Interviewer: The target is nitrogen regulatory protein P-II from Leptonema illini: MKKIEAYIRPFKLEELKKELLALGVSELRFFPVQEWSEVHVQEFYRGTVFEVDFVTRTVLMLLVEDEAVERVIRVIQNLCSTGSRQESGEGDGRVLVIPVEREVRL

The starting nanobody, numbered sequentially along its chain, is: QVKLEESGGGLVQAGGSLRLSCAASGSISRITAIGWFRQAPGKEREFVADILWSNDRTYYADSVKGRFTIYRDNYKNTVYLQMNSLKPEDTAVYYCNALRRGRVGGYWGQGTQVTVSS

In silico complex, binder last:
């Protein structure tokens, strides 16, 4: 069993939820985060470059069986990765795959 | 219970084509996706392609994108993998896997051998 932790652009959440439900994922957890970095991110706005020190992401968390891991990652990549767009200086986020040694339900 | 039966494997020359079939039977009402995985000798099993039951959306591994096509036919219980422009590195045992709703693991077929010669 694995825990998937996806850091995505907030506006992608609703589309991703729909596709994950279609894949058969029965429950999700999500919350907003701010990602701060010492390396400032430069933004371009109307011909002016300015710096910001944080990026807003949505964190999405789910538990999946091992055979579902690559399927979930593929869905997330398809919906959340722009790949060829780097004009914002922002990444599209990231996905962590974390082994779950044990789950105990209350 | 779900039973998956793969067929259509074989020996083919590089650049050739092959079509794999995965027939699902049994308690299939809870299936949400059927996909293909492959395992080459000495390697881990890797994802190849997927098709989602509710919306027919398809997903591919980067290594096969543009060469392989996954689709369902009129049976709705059979999934095909059309493999074109085959390369020797596509040589593997191909398994279909049916994913069910929830976090319950999927069901595996027995596998079918695909061998691509130079």
């Amino acid at each position: 069993m694995k825990k998937i932790e996806a850091y995505i652009r907030p506006f992608k959440l609703e589309e991703l939820k729909k596709e994950l439900l279609a894949l058969g994922v029965s429950e999700l957890r999500f919350f907003p985060v701010q990602e701060w970095s010492e390396v400032h991110v430069q933004e371009f706005y109307r011909g002016t470059v300015f710096e910001v020190d944080f990026v807003t992401r949505t964190v999405l968390m789910l538990l999946v069986e091992d055979e579902a891991v690559e399927r979930v990652i593929r869905v997330i990549q398809n919906l959340c990765s722009t790949g060829s767009r780097q004009e914002s200086g922002e990444g599209d986020g990231r996905v962590l795959v974390i082994p779950v040694e044990r789950e105990v339900r209350l | 219970q779900v039973k998956l039966e793969e067929s259509g494997g074989g020996l083919v020359q590089a650049g050739g084509s092959l079509r794999l079939s995965c027939a699902a039977s049994g308690s299939i009402s809870r299936i949400t996706a059927i996909g293909w995985f492959r395992q080459a000798p000495g390697k881990e099993r890797e994802f190849v392609a997927d098709i989602l039951w509710s919306n027919d959306r398809t997903y591919y591994a980067d290594s096969v994108k543009g060469r392989f096509t996954i689709y369902r036919d009129n049976y709705k219980n059979t999934v095909y993998l059309q493999m074109n422009s085959l390369k020797p590195e596509d040589t593997a045992v191909y398994y279909c896997n049916a994913l069910r709703r929830g976090r319950v693991g999927g069901y595996w077929g027995q596998g079918t051998q695909v061998t691509v010669s130079s």

Designer: Every structure and outcome here is a prediction, and none rests on a measurement.

Interviewer: The first candidate has L52->I and R57->N, both in the binder's CDR2. What happens?

Designer: The pair is predicted to strengthen binding, and this becomes the current lead. Like leucine, I52 rests against the target's helical E19, A22 and L23. Position 57 trades a salt bridge with E19 for a hydrogen bond and still lies against it. A shorter, neutral side chain may fit there better, but neither substitution can be credited alone.

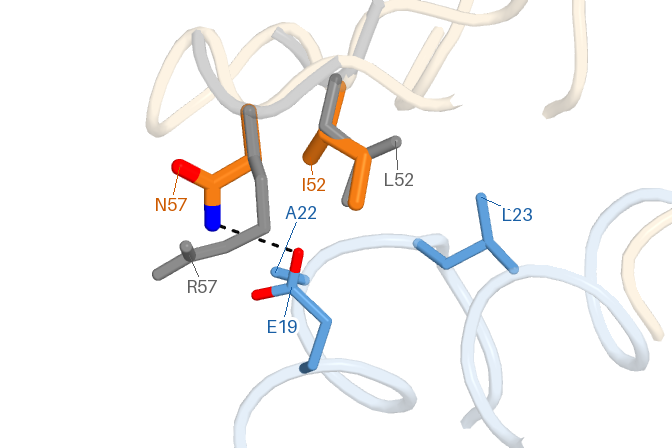
L52->I and R57->N near target E19, A22 and L23, with old side chains gray, new ones orange and target residues blue. Throughout, dashed lines are the polar contacts of just the one model drawn; the text goes by what most predictions agree on, which may be fewer bonds.

Interviewer: With those carried forward, what about L99->I in CDR3?

Designer: Computed binding hardly changes, so the current lead stays. Isoleucine keeps leucine's contacts with target L23 and R71 but loses A68, while binder N97 loses its contact with target E67. Either hydrophobic shape seems adequate here.

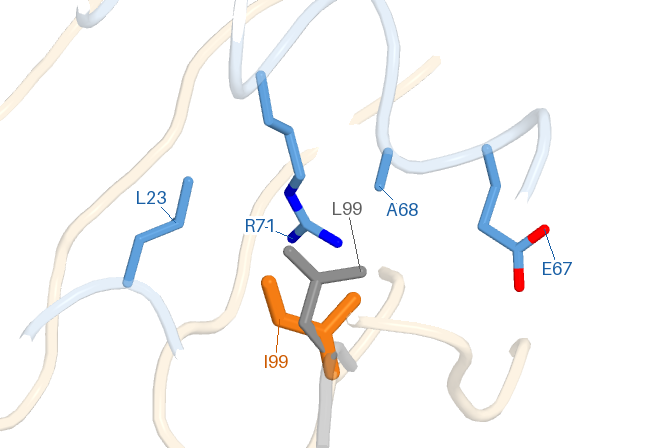
L99->I with target L23, E67, A68 and R71.

Interviewer: And Y59->F in CDR2 with G106->N in CDR3?

Designer: The modelled interaction gets much weaker, and the binder cannot be placed reliably. In the current lead, Y59 hydrogen-bonds to target E19 and lies against R74, V75 and N78, while the G106 backbone hydrogen-bonds to target E67. Phenylalanine lacks the hydroxyl, and asparagine allows less backbone freedom than glycine. Either could matter.

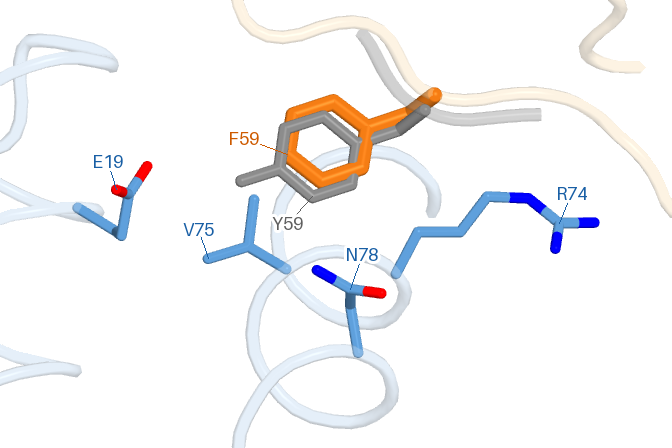
Y59->F with target E19, R74, V75 and N78.

Interviewer: What does I52->Y do alongside V104->A in CDR3?

Designer: Computed binding goes down sharply, leaving no dependable bound structure. Binder I52 normally meets target E19, A22 and L23, and V104 covers target G24, V25 and A68. Tyrosine might crowd the first patch and alanine might underfill the second, but their effects aren't separated.

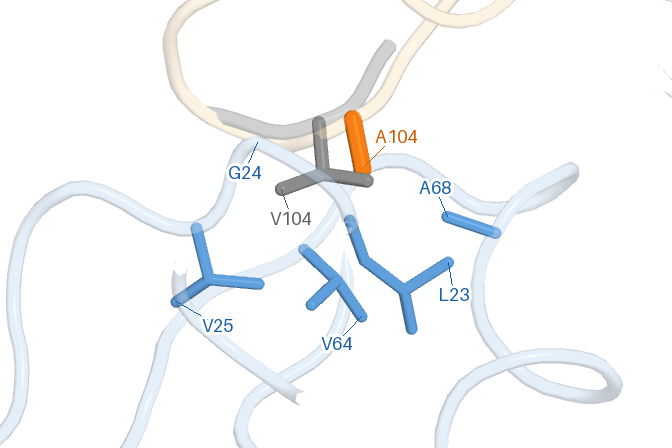
V104->A with target L23, G24, V25, V64 and A68.

Interviewer: How about N55->I in CDR2 with G106->A?

Designer: That is predicted to weaken binding greatly, and the binder's placement becomes uncertain. Isoleucine's side chain cannot reproduce the hydrogen bond from N55 to target E19. Alanine adds a methyl group where the binder's backbone meets target E67. This candidate can't tell us how the damage is shared.

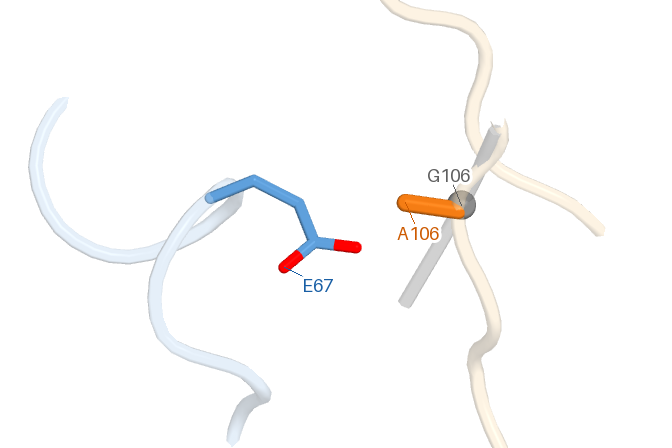
G106->A, laid onto the earlier design's pose, beside target E67.

Interviewer: Suppose T32->D in CDR1 comes with Y59->Q.

Designer: The modelled interaction is far weaker, with no trustworthy pose. Binder T32 ordinarily sits against target L23 and G24 and hydrogen-bonds to the L23 backbone. Aspartate would bring a charge there and remove a hydrogen-bond donor. Glutamine at 59 can form hydrogen bonds but lacks the ring that lies across target R74, V75 and N78. Both are plausible costs.

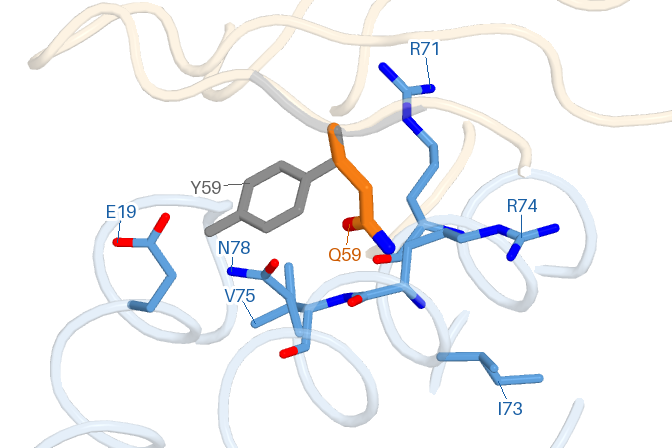
Y59->Q, laid onto the earlier design's pose, with target E19, R74, V75 and N78.

Interviewer: What comes of L99->E and R103->K, both in CDR3?

Designer: Computed binding drops steeply, and the new contacts are unreliable. Binder L99 touches target L23, A68 and R71, so glutamate may partly bury a charge, even with an arginine nearby. Lysine keeps the positive charge that binder R103 uses in a salt bridge with target E103. It looks like the milder substitution, though neither is isolated.

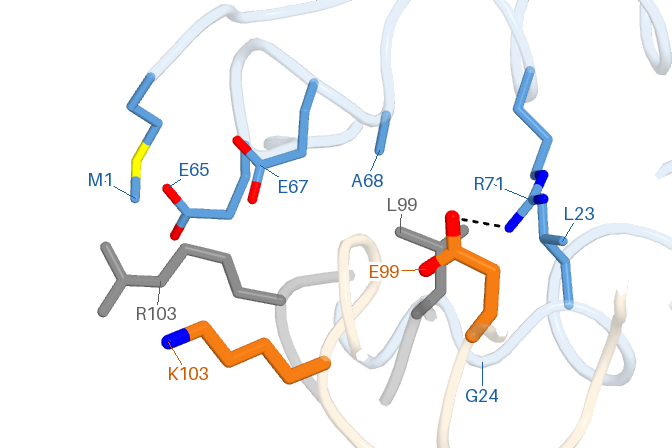
L99->E and R103->K with target M1, L23, A68 and R71.

Interviewer: And R103->H by itself?

Designer: Predicted binding is about level, and the current lead is retained. Histidine gives up the contact with target M1 and the salt bridge to target E103, only brushing target E65 and R105. Binder V104 also loses target G24. Arginine sits near the like-charged R105, so relief from that repulsion may offset the losses.

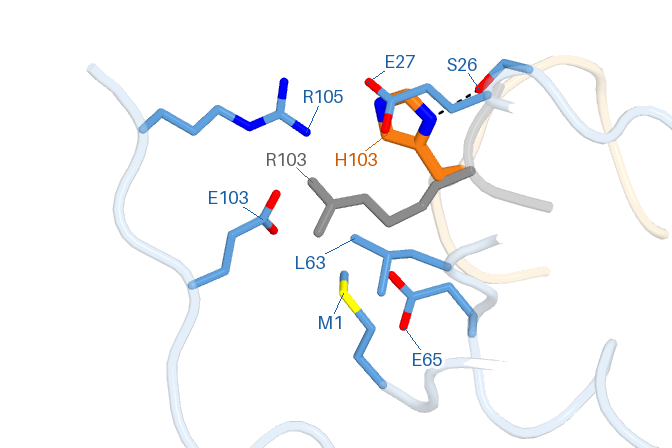
R103->H with target M1, E65, E103 and R105.

Interviewer: Back in CDR2, how does I52->V with Y59->N fare?

Designer: It is predicted to weaken binding severely, and no clear binding mode emerges. Both side chains shrink: valine offers less surface to target A22 and L23, and asparagine is unlikely to span target E19 through to the helix bearing R74 as tyrosine does. Y59 looks important, although it again changes alongside another residue.

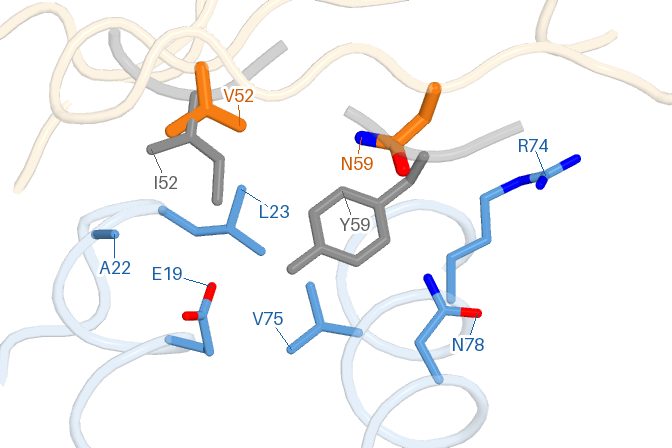
Y59->N and I52->V with target E19, A22, L23, R74, V75 and N78.

Interviewer: What about T32->I alone?

Designer: Computed binding goes down a long way, and the complex can no longer be modelled with confidence. Isoleucine branches like threonine but is larger and has no hydroxyl. I infer that the hydrogen bond to the target's L23 backbone, the close fit against L23 and G24, or both, help seat the binder.

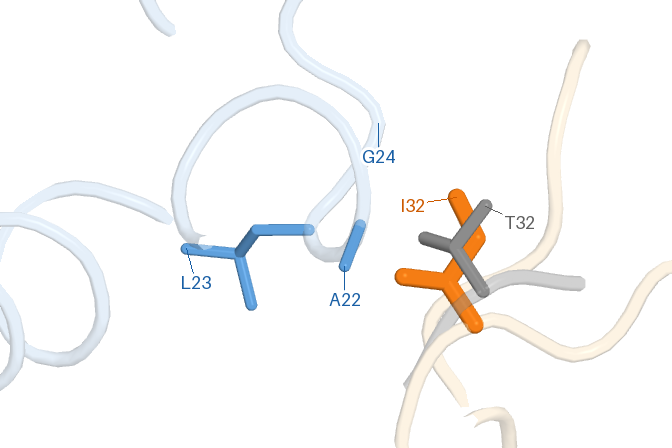
T32->I with target A22, L23 and G24.

Interviewer: Take R103->L together with G106->T.

Designer: The modelled interaction is essentially unchanged, so neither is kept. Leucine exchanges arginine's contacts with target M1 and E103 for a place against G24 and V25. T106 only grazes target E67, without the backbone hydrogen bond. Binder N97, L99 and V104 lose contact with target E67, A68 and G24, respectively. The new leucine contacts may compensate.

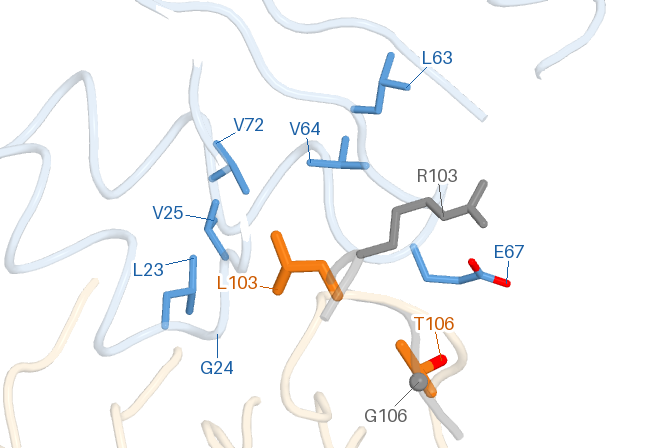
R103->L and G106->T with target G24, V25 and E67.

Interviewer: What does G106->R do on its own?

Designer: It is predicted to weaken binding. Although its charge complements target E67, arginine finds no lasting partner, and the backbone hydrogen bond disappears. Elsewhere, binder N97 loses target E67, and binder R103 leaves target M1 and gains a salt bridge with E65. The loop appears to rearrange at a net cost.

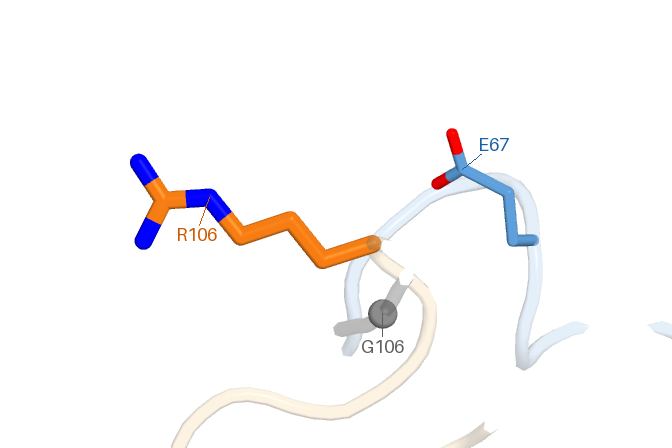
G106->R beside target E67.

Interviewer: And G106->A, this time with N55 intact?

Designer: Computed binding falls heavily. Yet alanine retains the backbone hydrogen bond to target E67 and also rests against it. Binder N97 and V104 lose target E67 and G24, but that also happens in the level candidate carrying G106->T, so the contacts don't explain the size of this drop. Alanine alone could account for the earlier result with N55->I.

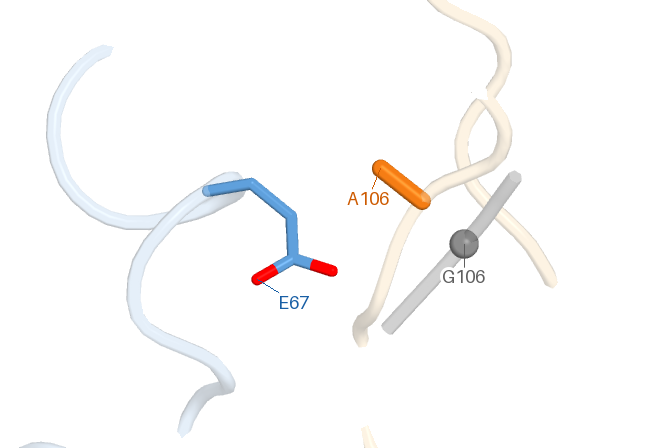
G106->A beside target E67.

Interviewer: What follows from I34->T in CDR1 plus V104->L?

Designer: The modelled interaction gets stronger, making this the current lead. Leucine keeps valine's contacts with target G24, V25 and A68 and extends to L23 and V64. Its backbone no longer hydrogen-bonds to target E65, and binder F47 and N97 lose contact with target E70 and E67. Position 34 just skims target R71 either way. Fuller coverage of the hydrophobic patch is a plausible reason, but T34 may contribute too.

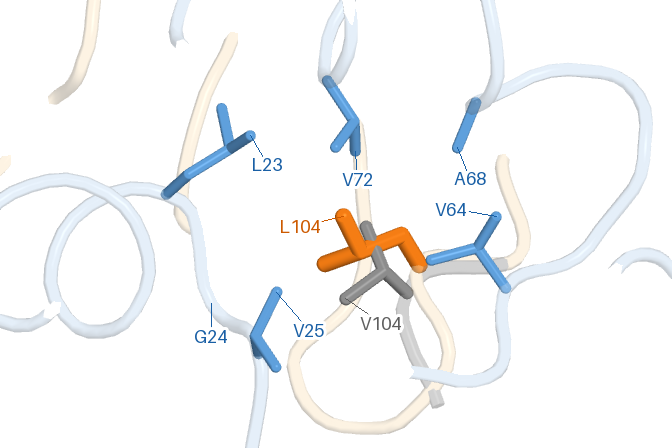
V104->L with target L23, G24, V25, V64 and A68.

Interviewer: On that background, what about G105->K in CDR3?

Designer: Computed binding goes up, and K105 joins the current lead. Glycine lightly touches target E65 and E67, and lysine only brushes E65. Framework W108 gains a hydrogen bond to target E67 as binder G106 loses its own. A positive charge may suit this acidic surface, but no salt bridge from the lysine appears, so that explanation is tentative.

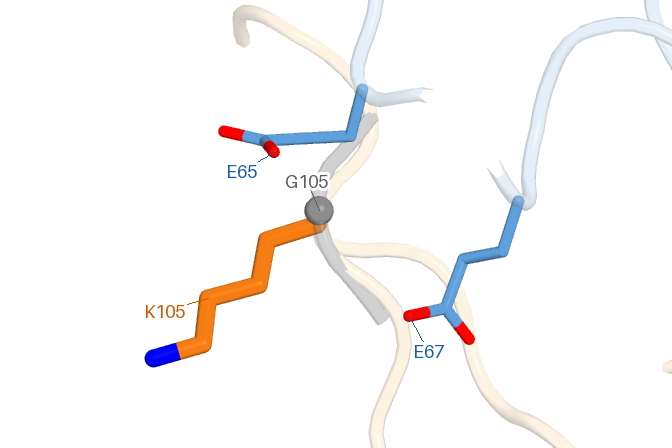
G105->K with target E65 and E67.

Interviewer: How do I31->V in CDR1 and S54->A in CDR2 compare?

Designer: They leave predicted binding about where it is and aren't carried forward. Neither side chain at 31 engages the target consistently, and position 54 is at the fringe of target A22 in both forms. Binder R103 gains a salt bridge to target E27 without evident net benefit.

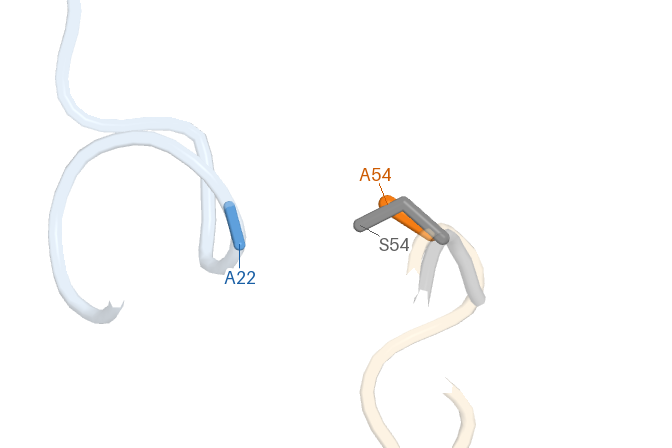
S54->A beside target A22.

Interviewer: What if Y59->F is paired with R103->E?

Designer: The modelled interaction becomes much weaker. F59 still lies against target R74, V75 and N78 but loses E19 entirely. Binder I52 and N57 also stop resting against E19, and the framework Y60 backbone loses its hydrogen bond to R74. Meanwhile, glutamate at binder position 103 merely grazes target G24, giving up contacts with target M1 and L63, a backbone bond with E65 and the salt bridge to target E103. The tyrosine hydroxyl may organize CDR2 around E19, but the charge reversal could also be costly.

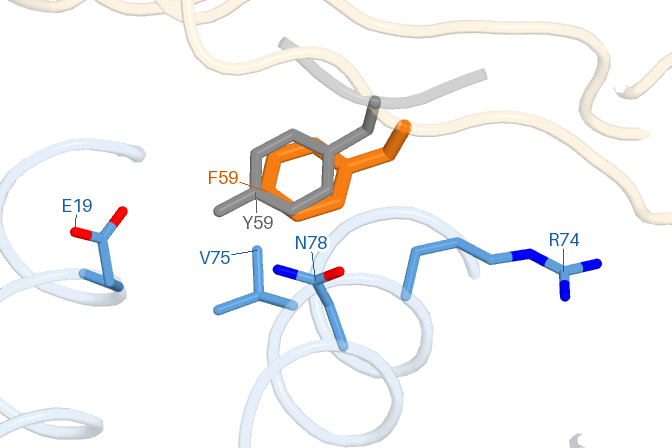
Y59->F with target E19, R74, V75 and N78.

Interviewer: And D50->N in CDR2?

Designer: Computed binding holds roughly steady, so D50 stays. The salt bridge to target R71 becomes a hydrogen bond with close contact. Binder T32 no longer leans on target L23, but binder N97 and L99 gain contacts with target R71 and A68, and G106 regains its backbone bond to target E67. A neutral polar partner seems sufficient for R71.

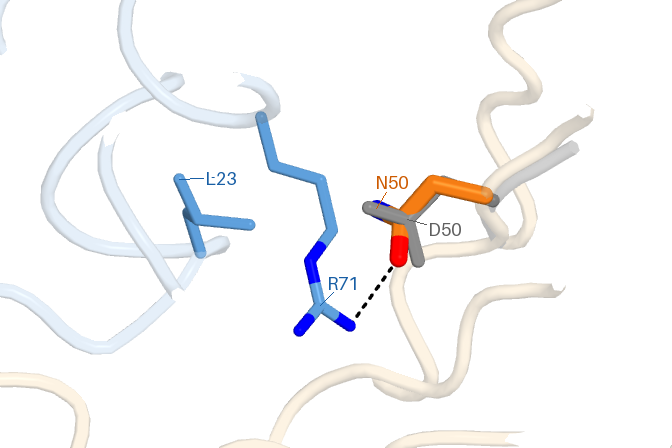
D50->N with target L23 and R71.

Interviewer: What is the effect of S54->Y with G102->K in CDR3?

Designer: Together they are predicted to weaken binding, and both are dropped. Tyrosine makes fuller contact with target A22. However, the backbone at 102, which hydrogen-bonds to those of target G24 and S26, keeps only the G24 bond. Binder Y60 loses its bond to target R74, L99 trades target L23 for A68, and R103 gains a salt bridge to target E27. Glycine may let the loop follow the target's backbone more closely, though the tyrosine could share the blame.

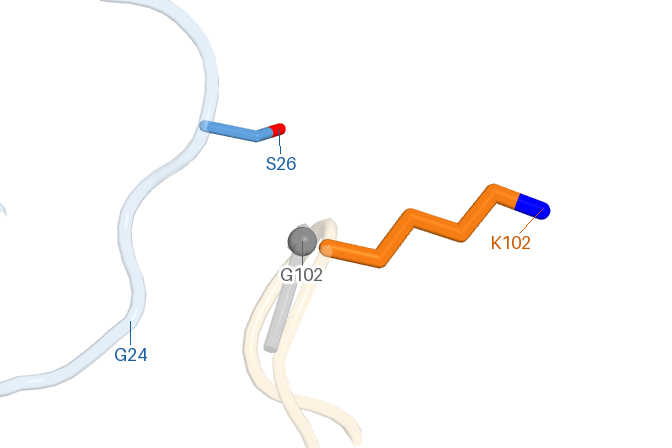
G102->K with target G24 and S26.

Interviewer: Which design is best overall?

Designer: The one carrying I34->T, L52->I, R57->N, V104->L and G105->K. Its computed binding is far stronger than the starting nanobody's, and its interface is modelled with confidence.

Its sequence is: QVKLEESGGGLVQAGGSLRLSCAASGSISRITATGWFRQAPGKEREFVADIIWSNDNTYYADSVKGRFTIYRDNYKNTVYLQMNSLKPEDTAVYYCNALRRGRLKGYWGQGTQVTVSS

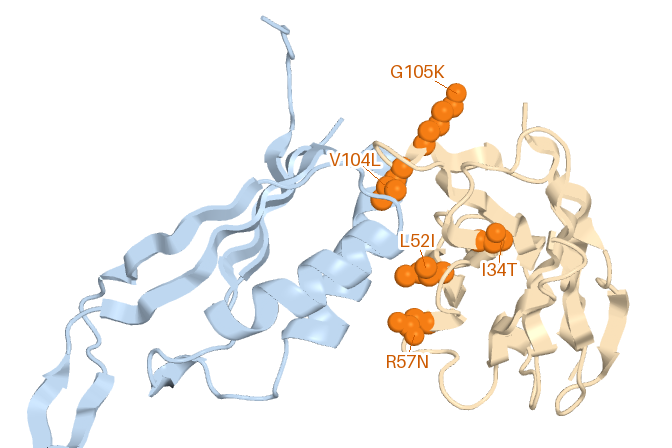
The whole final complex, with the target pale blue, the binder pale orange and side chains that differ from the start as orange spheres.

Interviewer: So what does this target want from a binder?

Designer: The predictions favor hydrogen-bond donors around target E19, supplied by binder N55, N57 and Y59, with the tyrosine ring also covering target R74, V75 and N78. They favor aliphatic side chains around target L23: isoleucine at 52, leucine or isoleucine at 99 and leucine at 104, with a small hydroxyl-bearing threonine at 32. Target R71 takes the framework aromatics F37 and F47, along with polar partners at 97 and 50, where aspartate and asparagine do about equally well.

In CDR3, the models favor lysine at 105 and glycine at 106, and probably glycine at 102, while 103 tolerates histidine. They argue against isoleucine at 32 and against alanine or arginine at 106, although threonine there is tolerated alongside R103->L. Less certainly, since the evidence comes from paired substitutions, they also discourage replacing Y59, changing the size of 52, shrinking 104, or putting a negative charge at binder positions 32, 99 or 103.